# Fitting a Minibinder to NATD1

The surface we care about was mostly helical. It belonged to the protein NATD1 from Meloidogyne, and it ran from greasy and aromatic side chains near the start of the chain, across a short loop, to a charged rim. Over it lay a minibinder of 66 residues in three helices.

The target sequence: MCNNKMLNFYTSKLSTGNNGYRILIEMASRIVEHNIKNLFFFIRLADKNQAILEYKKLPNQILELYHTEVPKEFGGKGIAKDLVKGAFRYCIDNNYKIYPTCSYVQKYSKDLATEEEKKIVVTDLK

The starting binder: VDEDRIRRLLRRFFRVYFRQYFGRDEEEIEEAAERGAEEALRGVKDEEERRRLLEALEEIDRRIRQ

Backbone model:
């Protein structure tokens, strides 16, 4: 189910001429990419910076999300939340479960995760 | 400034962006991307804004691909 509020919010900001290209730049800074070879998710940021979420592959289709790093000048803007949400989307779509050992991912799983996202969280490997 | 190129770049950008939120529903993603591109183009007032938008989109596209 598509969230029309989100699409309308972005298109409304674009159509009012309220720095439309800045809105696009901000949206681009929210795209989560996945380096499958080196086992991390990342978001490209301004000035060649990036935010990163590293993981390990564990047995039985489990990804251990163990390290989240956002450059401090980009903190407080929900970038870590976007990283984690992207990792959850990937895992849901590919039938992985998430074992969160990073404190931020643990907090996300407790406080921010949707019901769909919570279903794939494991807290005990045995 | 080439409006068709702007539209193509906008659709590519919005497809990548909306895939994060819509998952693998390709029909929903394509519809949202097409609407997003048309709305963004509708907001452009003159040729200078169109040129700046194209420059921003070219930079975004390079980042998305590498």
């Amino acid at each position: 189910m598509c969230n029309n509020k989100m699409l309308n919010f972005y298109t409304s900001k674009l159509s009012t001429g309220n720095n439309g290209y800045r809105i696009l730049i901000e949206m681009a800074s929210r795209i989560v990419e996945h380096n499958i070879k080196n086992l991390f998710f990342f978001i490209r940021l301004a000035d060649k910076n990036q935010a990163i979420l590293e993981y390990k592959k564990l047995p039985n289709q489990i990804l251990e999300l163990y390290h989240t790093e956002v450059p401090k000048e980009f903190g407080g803007k929900g970038i870590a939340k976007d990283l984690v949400k992207g990792a959850f989307r990937y895992c849901i779509d590919n039938n992985y479960k998430i074992y969160p050992t990073c404190s931020y991912v643990q907090k996300y799983s407790k406080d921010l995760a949707t019901e769909e996202e919570k279903k794939i969280v494991v807290t005990d490997l045995k | 400034v080439d409006e068709d190129r702007i539209r193509r770049l906008l659709r590519r950008f919005f497809r990548v962006y909306f895939r994060q939120y819509f998952g693998r529903d390709e029909e929903e993603i394509e519809e949202a991307a097409e609407r997003g591109a048309e709305e963004a183009l509708r907001g452009v007032k003159d040729e200078e804004e169109r040129r700046r938008l194209l420059e921003a989109l070219e930079e975004i596209d390079r980042r998305i691909r590498q």

Every structure and binding effect here was computed, and none was measured. Each variant was built on the best design so far, the current lead, and compared with it.

## Y17I

Here was the call for Y17I: predicted binding was down. In the binder's first helix, Tyr17 had hydrogen-bonded to target Tyr10 and rested against Tyr10 and Met27. The variant could not be placed reliably, so we can only infer that a shorter, branched side chain was a poor substitute for the ring.

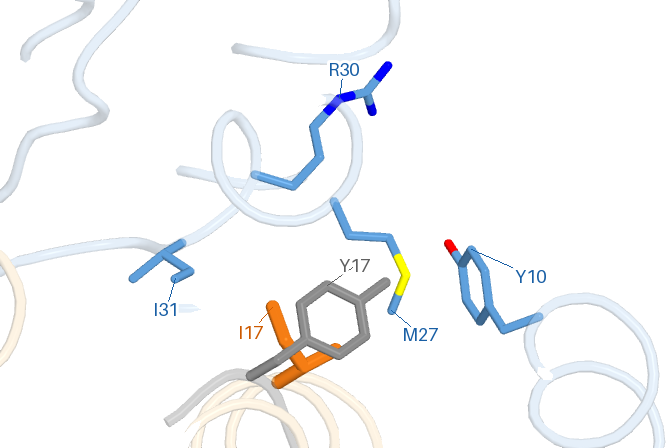
Y17I, with the old side chain in gray, the new one in orange, and target Tyr10, Met27, Arg30 and Ile31 in blue. Only one of the repeated predictions is pictured each time, with dashes for its possible hydrogen bonds; the description keeps to bonds found in a majority of the models.

## Q20Y

So here was the deal with Q20Y: it was predicted to bind worse. Gln20, also in the first helix, had hydrogen-bonded to the backbone of target Arg30 and Val32. Tyrosine gave no trustworthy complex, perhaps because a rigid ring cannot meet backbone groups as a flexible amide can. The starting design remained the lead.

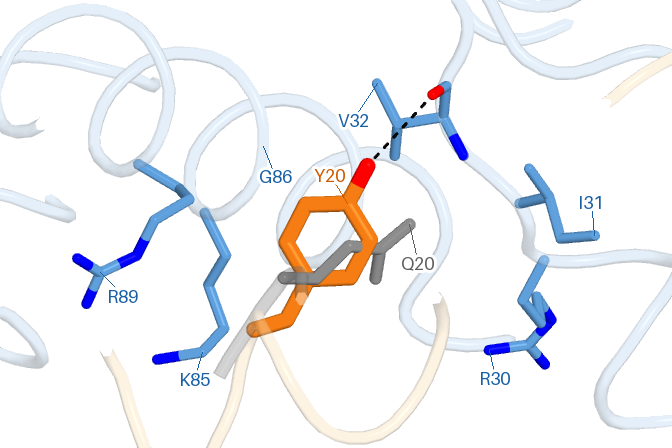
Q20Y beside target Arg30, Ile31, Val32 and Gly86.

## A56E

Predicted affinity after A56E: improved. Ala56, in the binder's third helix, had only grazed target Tyr21 and Ile25, whereas glutamate lay against both, suggesting that extra reach helped. The binder also shifted, with its Tyr17 leaving target Tyr10 for Phe9 and Ile31, and its Phe14 picking up Tyr10. This variant became the current lead.

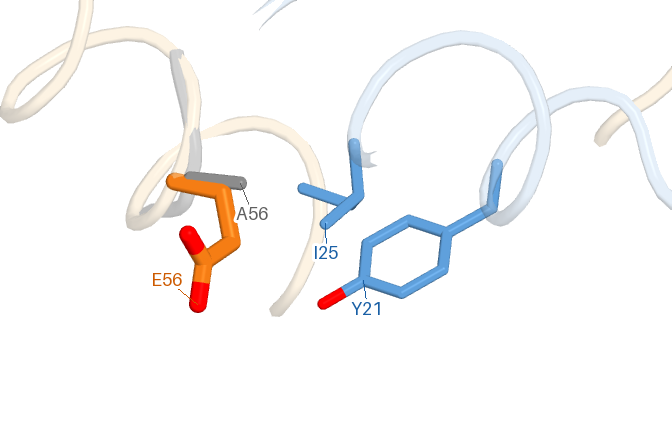
A56E with target Tyr21 and Ile25, the old binder laid onto the new pose.

## Q20Y again

Scoring Q20Y on this new lead suggested far poorer binding. Binder Gln20 had kept its hydrogen bonds to the backbone of target Arg30 and Val32 through the shift, and replacing it again left the binder's position uncertain.

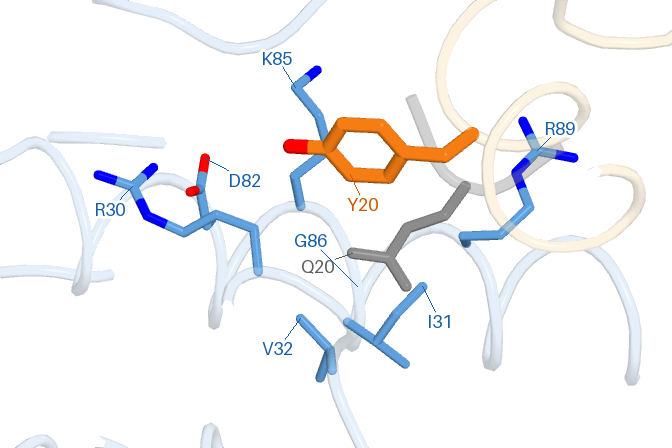
The Q20Y variant laid onto the earlier pose, near target Arg30, Val32, Asp82 and Gly86.

## R35V

The call for R35V was that modelled binding went up. In the binder's second helix, Arg35 had touched target Leu7, and valine touched both Leu7 and Tyr10. A compact hydrophobe plausibly suited that greasy patch better than a long, charged chain. Elsewhere, binder Phe18 gained target Met27, while binder Arg19 lost a salt bridge to target Asp93. R35V joined A56E in the lead.

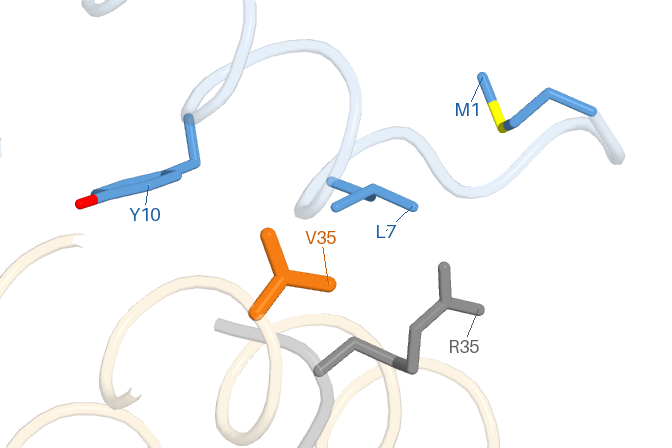
R35V with target Met1, Leu7 and Tyr10.

## V35E

The deal with V35E was that it bound worse in the prediction. Glutamate kept target Leu7 but gave up Tyr10, and binder Phe18 came off target Met27. Valine had now beaten side chains of either charge, supporting a nonpolar preference here, and it stayed.

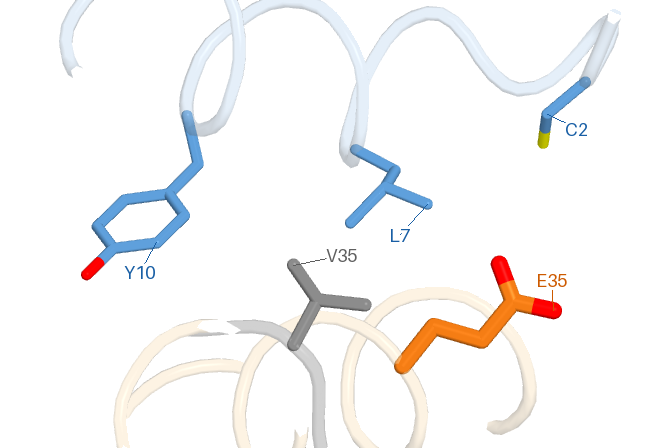
V35E with target Cys2, Leu7 and Tyr10.

## E28V and R63S

Computed affinity after E28V with R63S: sharply reduced. Binder Glu28 had contacted target Asn4 and Met6, with a backbone hydrogen bond to Asn4. Binder Arg63 had lain against the target's strand residues Glu33 and Arg44, despite sharing the latter's charge. No dependable arrangement emerged, and we cannot assign the loss to either mutation alone.

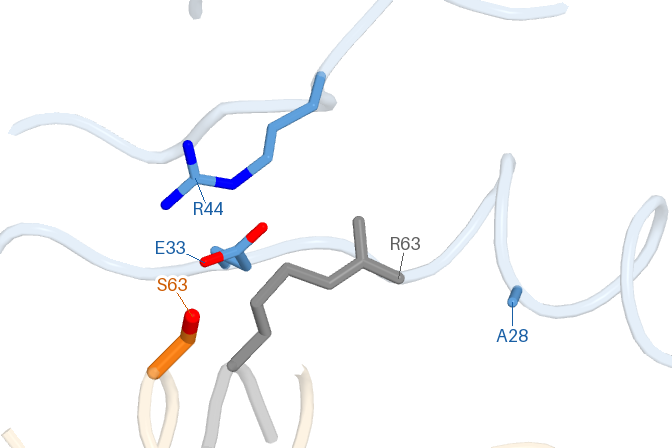
R63S near target Ala28, Glu33 and Arg44, with the variant laid onto the earlier pose.

## Y17R and F22M

Scoring Y17R with F22M suggested much poorer binding. Binder Tyr17 had covered target Phe9, Met27 and Ile31, and binder Phe22 had covered Lys5, Met6 and Phe9. The variant's placement was unresolved. Putting a charge among hydrophobes could have hurt, as could losing either ring.

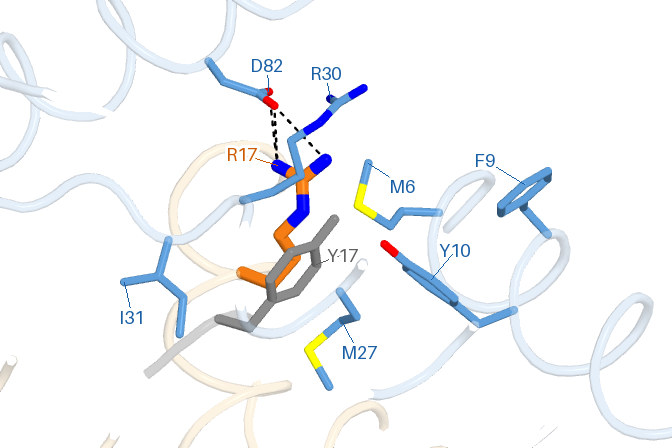
Y17R among target Phe9, Tyr10, Met27 and Ile31.

## F22Y

Here was the call for F22Y: predicted binding was far down, from just one added hydroxyl. The ring kept target Met6 and Phe9 but lost Lys5. Binder Val35 also lost target Tyr10, and binder Arg24 lost its salt bridge to target Asp93. A hydroxyl is costly to bury without a partner, which may be why the lead's phenylalanine did better.

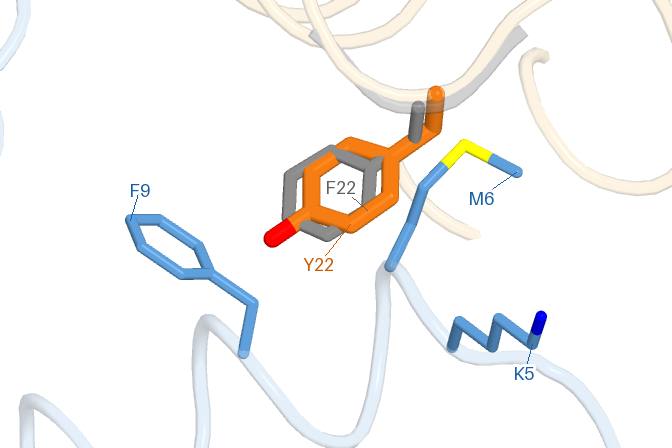
F22Y with target Lys5, Met6 and Phe9.

## I60S

So here was the deal with I60S: it was expected to bind far worse. Ile60, in the binder's third helix, had sat over target Ala28, and serine yielded no convincing complex. Alanine offers only a methyl group, so the binder probably had to supply the hydrophobic bulk.

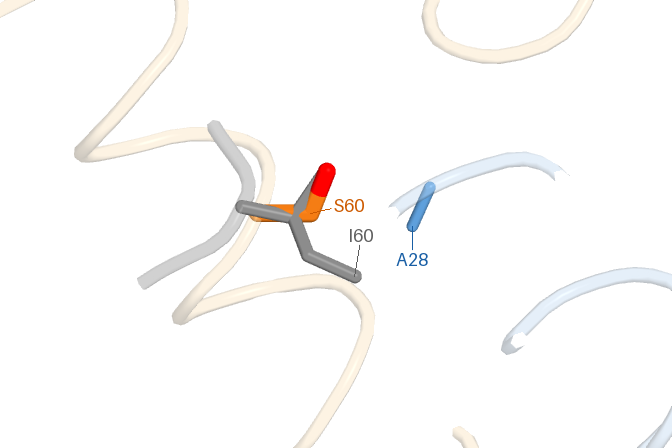
I60S opposite target Ala28.

## Q20Y revisited

Predicted affinity after Q20Y: greatly reduced once more. In this lead, binder Gln20 hydrogen-bonded to the backbone of target Val32 and nestled against Val32 and Gly86. Tyrosine again had no reliable placement, which pointed to a local mismatch that the changes elsewhere had not relieved.

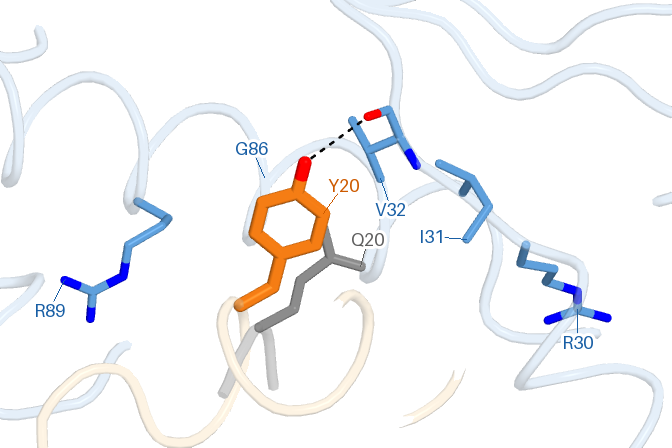
Q20Y with target Arg30, Val32, Gly86 and Arg89.

## E56L

Scoring E56L suggested essentially unchanged binding. By now, binder Glu56 hydrogen-bonded to target Tyr21 and touched Ile25, while leucine simply leaned on both. With glutamate beating alanine and leucine matching glutamate, reach seemed to matter more than charge. The lead kept Glu56.

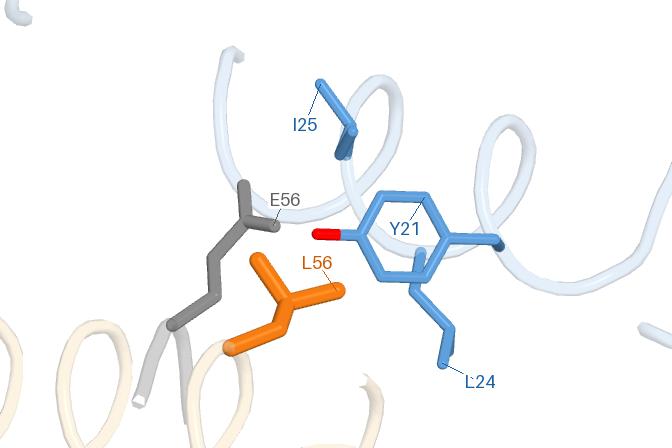
E56L with target Tyr21, Leu24 and Ile25.

## I6L

The call for I6L was that computed binding went up. Yet neither side chain made lasting contact with the target. Among the changes elsewhere, binder Phe18 traded target Met27 for Phe9, and binder Gln20 and Glu39 gained hydrogen bonds to the target's Arg30 backbone and Thr11, respectively. The binder's helices may have settled differently, but the contacts did not establish a cause. I6L was carried forward with A56E and R35V.

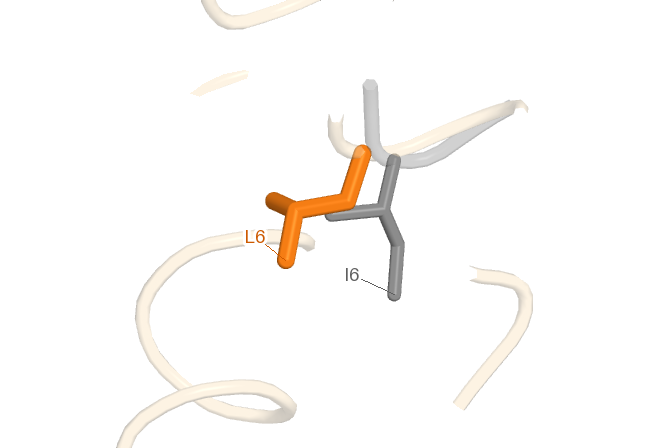
I6L, with no target residue close enough to be drawn.

## G36L

The deal with G36L was that it bound far worse in the model. Gly36, in the binder's second helix, had no persistent target contact, while leucine reached target Leu7, Tyr10 and Thr11. But binder Phe14 lost target Tyr10, and binder Tyr17 and Phe18 lost target Phe9. The added bulk apparently disturbed the aromatic packing nearby.

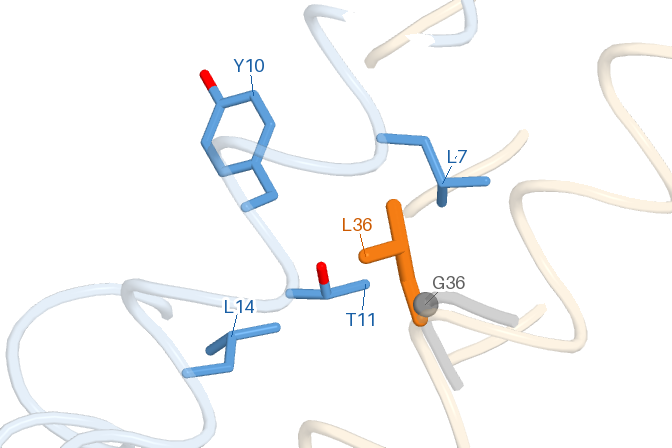
G36L with target Leu7, Tyr10, Thr11 and Leu14.

## F22E and R63M

Modelled affinity after F22E with R63M: steeply reduced. Binder Phe22 had rested on target Met6 and Phe9, and binder Arg63 had formed a salt bridge with target Glu33. The resulting complex was too uncertain to read. A carboxylate facing hydrophobes was a reasonable suspect, but so was removing the salt bridge.

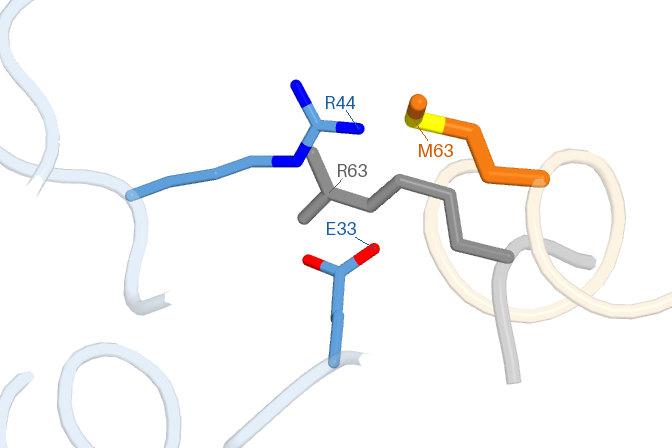
R63M near target Glu33 and Arg44, with the variant laid onto the earlier pose.

## E39A

Scoring E39A suggested far poorer binding. Binder Glu39 had lain along target Tyr10 and hydrogen-bonded to Thr11. Alanine touched Thr11 and Leu14 but could not make that bond, and binder Phe14 and Tyr17 lost target Tyr10 and Phe9, respectively. Glutamate's polar tip may have helped keep the helices aligned.

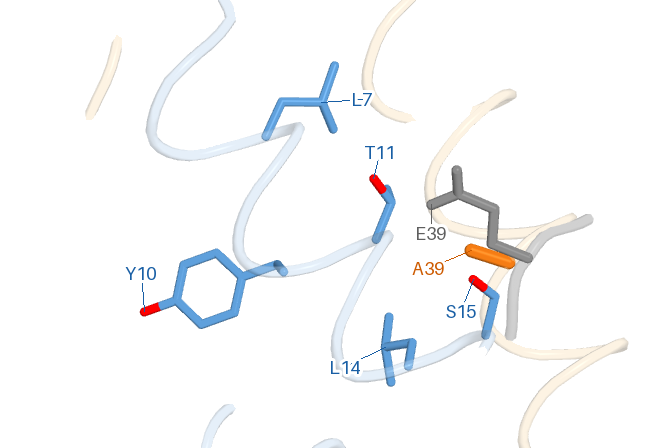
E39A with target Tyr10, Thr11 and Leu14.

## G23H

Here was the call for G23H: predicted binding was down. Gly23, in a binder loop, had just brushed target Arg89, whereas histidine hydrogen-bonded to Arg89, Glu116 and Glu117. Meanwhile, binder Leu10, Phe14 and Tyr17 lost target Leu24, Tyr10 and Phe9, respectively. Polar bonds at the rim seemingly did not repay the lost central packing, and glycine stayed.

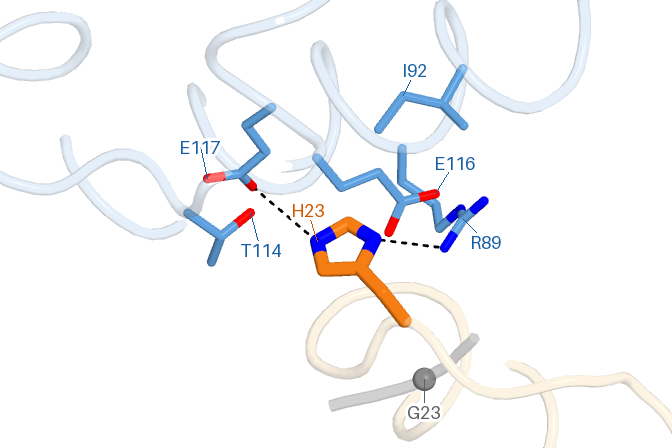
G23H with target Arg89, Glu116 and Glu117.

## Y21Q and V44I

So here was the deal with Y21Q plus V44I: the variant was predicted to bind better. The binder's Tyr21 had hydrogen-bonded to target Asp82 and the Arg30 backbone, and leaned on Asp82 and Lys85. Glutamine kept only the bond to Asp82. In a binder loop, Ile44 touched the target's Gly20 and Tyr21, just as valine had. Isoleucine may have filled that spot more snugly, but the contacts did not explain the gain, and neither mutation was tested alone. Both entered the lead.

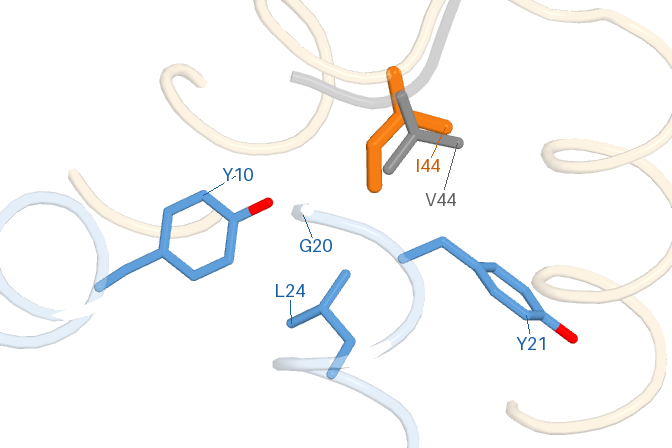
V44I with target Tyr10, Gly20, Tyr21 and Leu24.

## What this surface asked of a binder

The best design overall carried I6L, Y21Q, R35V, V44I and A56E. Its predicted binding was far better than that of the start, and its interface was modelled with confidence.

Its sequence: VDEDRLRRLLRRFFRVYFRQQFGRDEEEIEEAAEVGAEEALRGIKDEEERRRLLEELEEIDRRIRQ

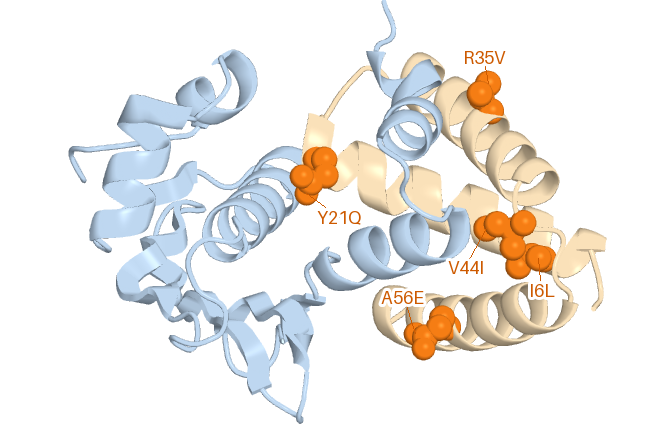
The whole final complex, with the target in pale blue, the binder in pale orange, and side chains that differ from the start as orange spheres.

The predictions favored an aromatic face on the binder's first helix, with Phe13, Phe14, Tyr17, Phe18 and Phe22 spread over target Met6, Phe9, Tyr10, Met27 and Ile31. Beside that face, they favored the slender amide of binder Gln20 against the backbone of target Arg30 and Val32.

On the binder's second helix, they preferred a compact hydrophobe at position 35 by target Leu7, glycine at 36, and glutamate at 39 to reach target Thr11. On the third, they preferred a side chain at 56 long enough to meet target Ile25, and hydrophobic bulk at 60 over target Ala28. Binder Leu6 appeared to help indirectly, while Gln21 and Ile44 were supported only as a pair.

The predictions argued against tyrosine at binder positions 20 and 22, charge at 35, and trimming the side chains at 17, 39 or 60. They also argued against extra bulk at 23 and 36, where new contacts came at the expense of the aromatic packing already in place.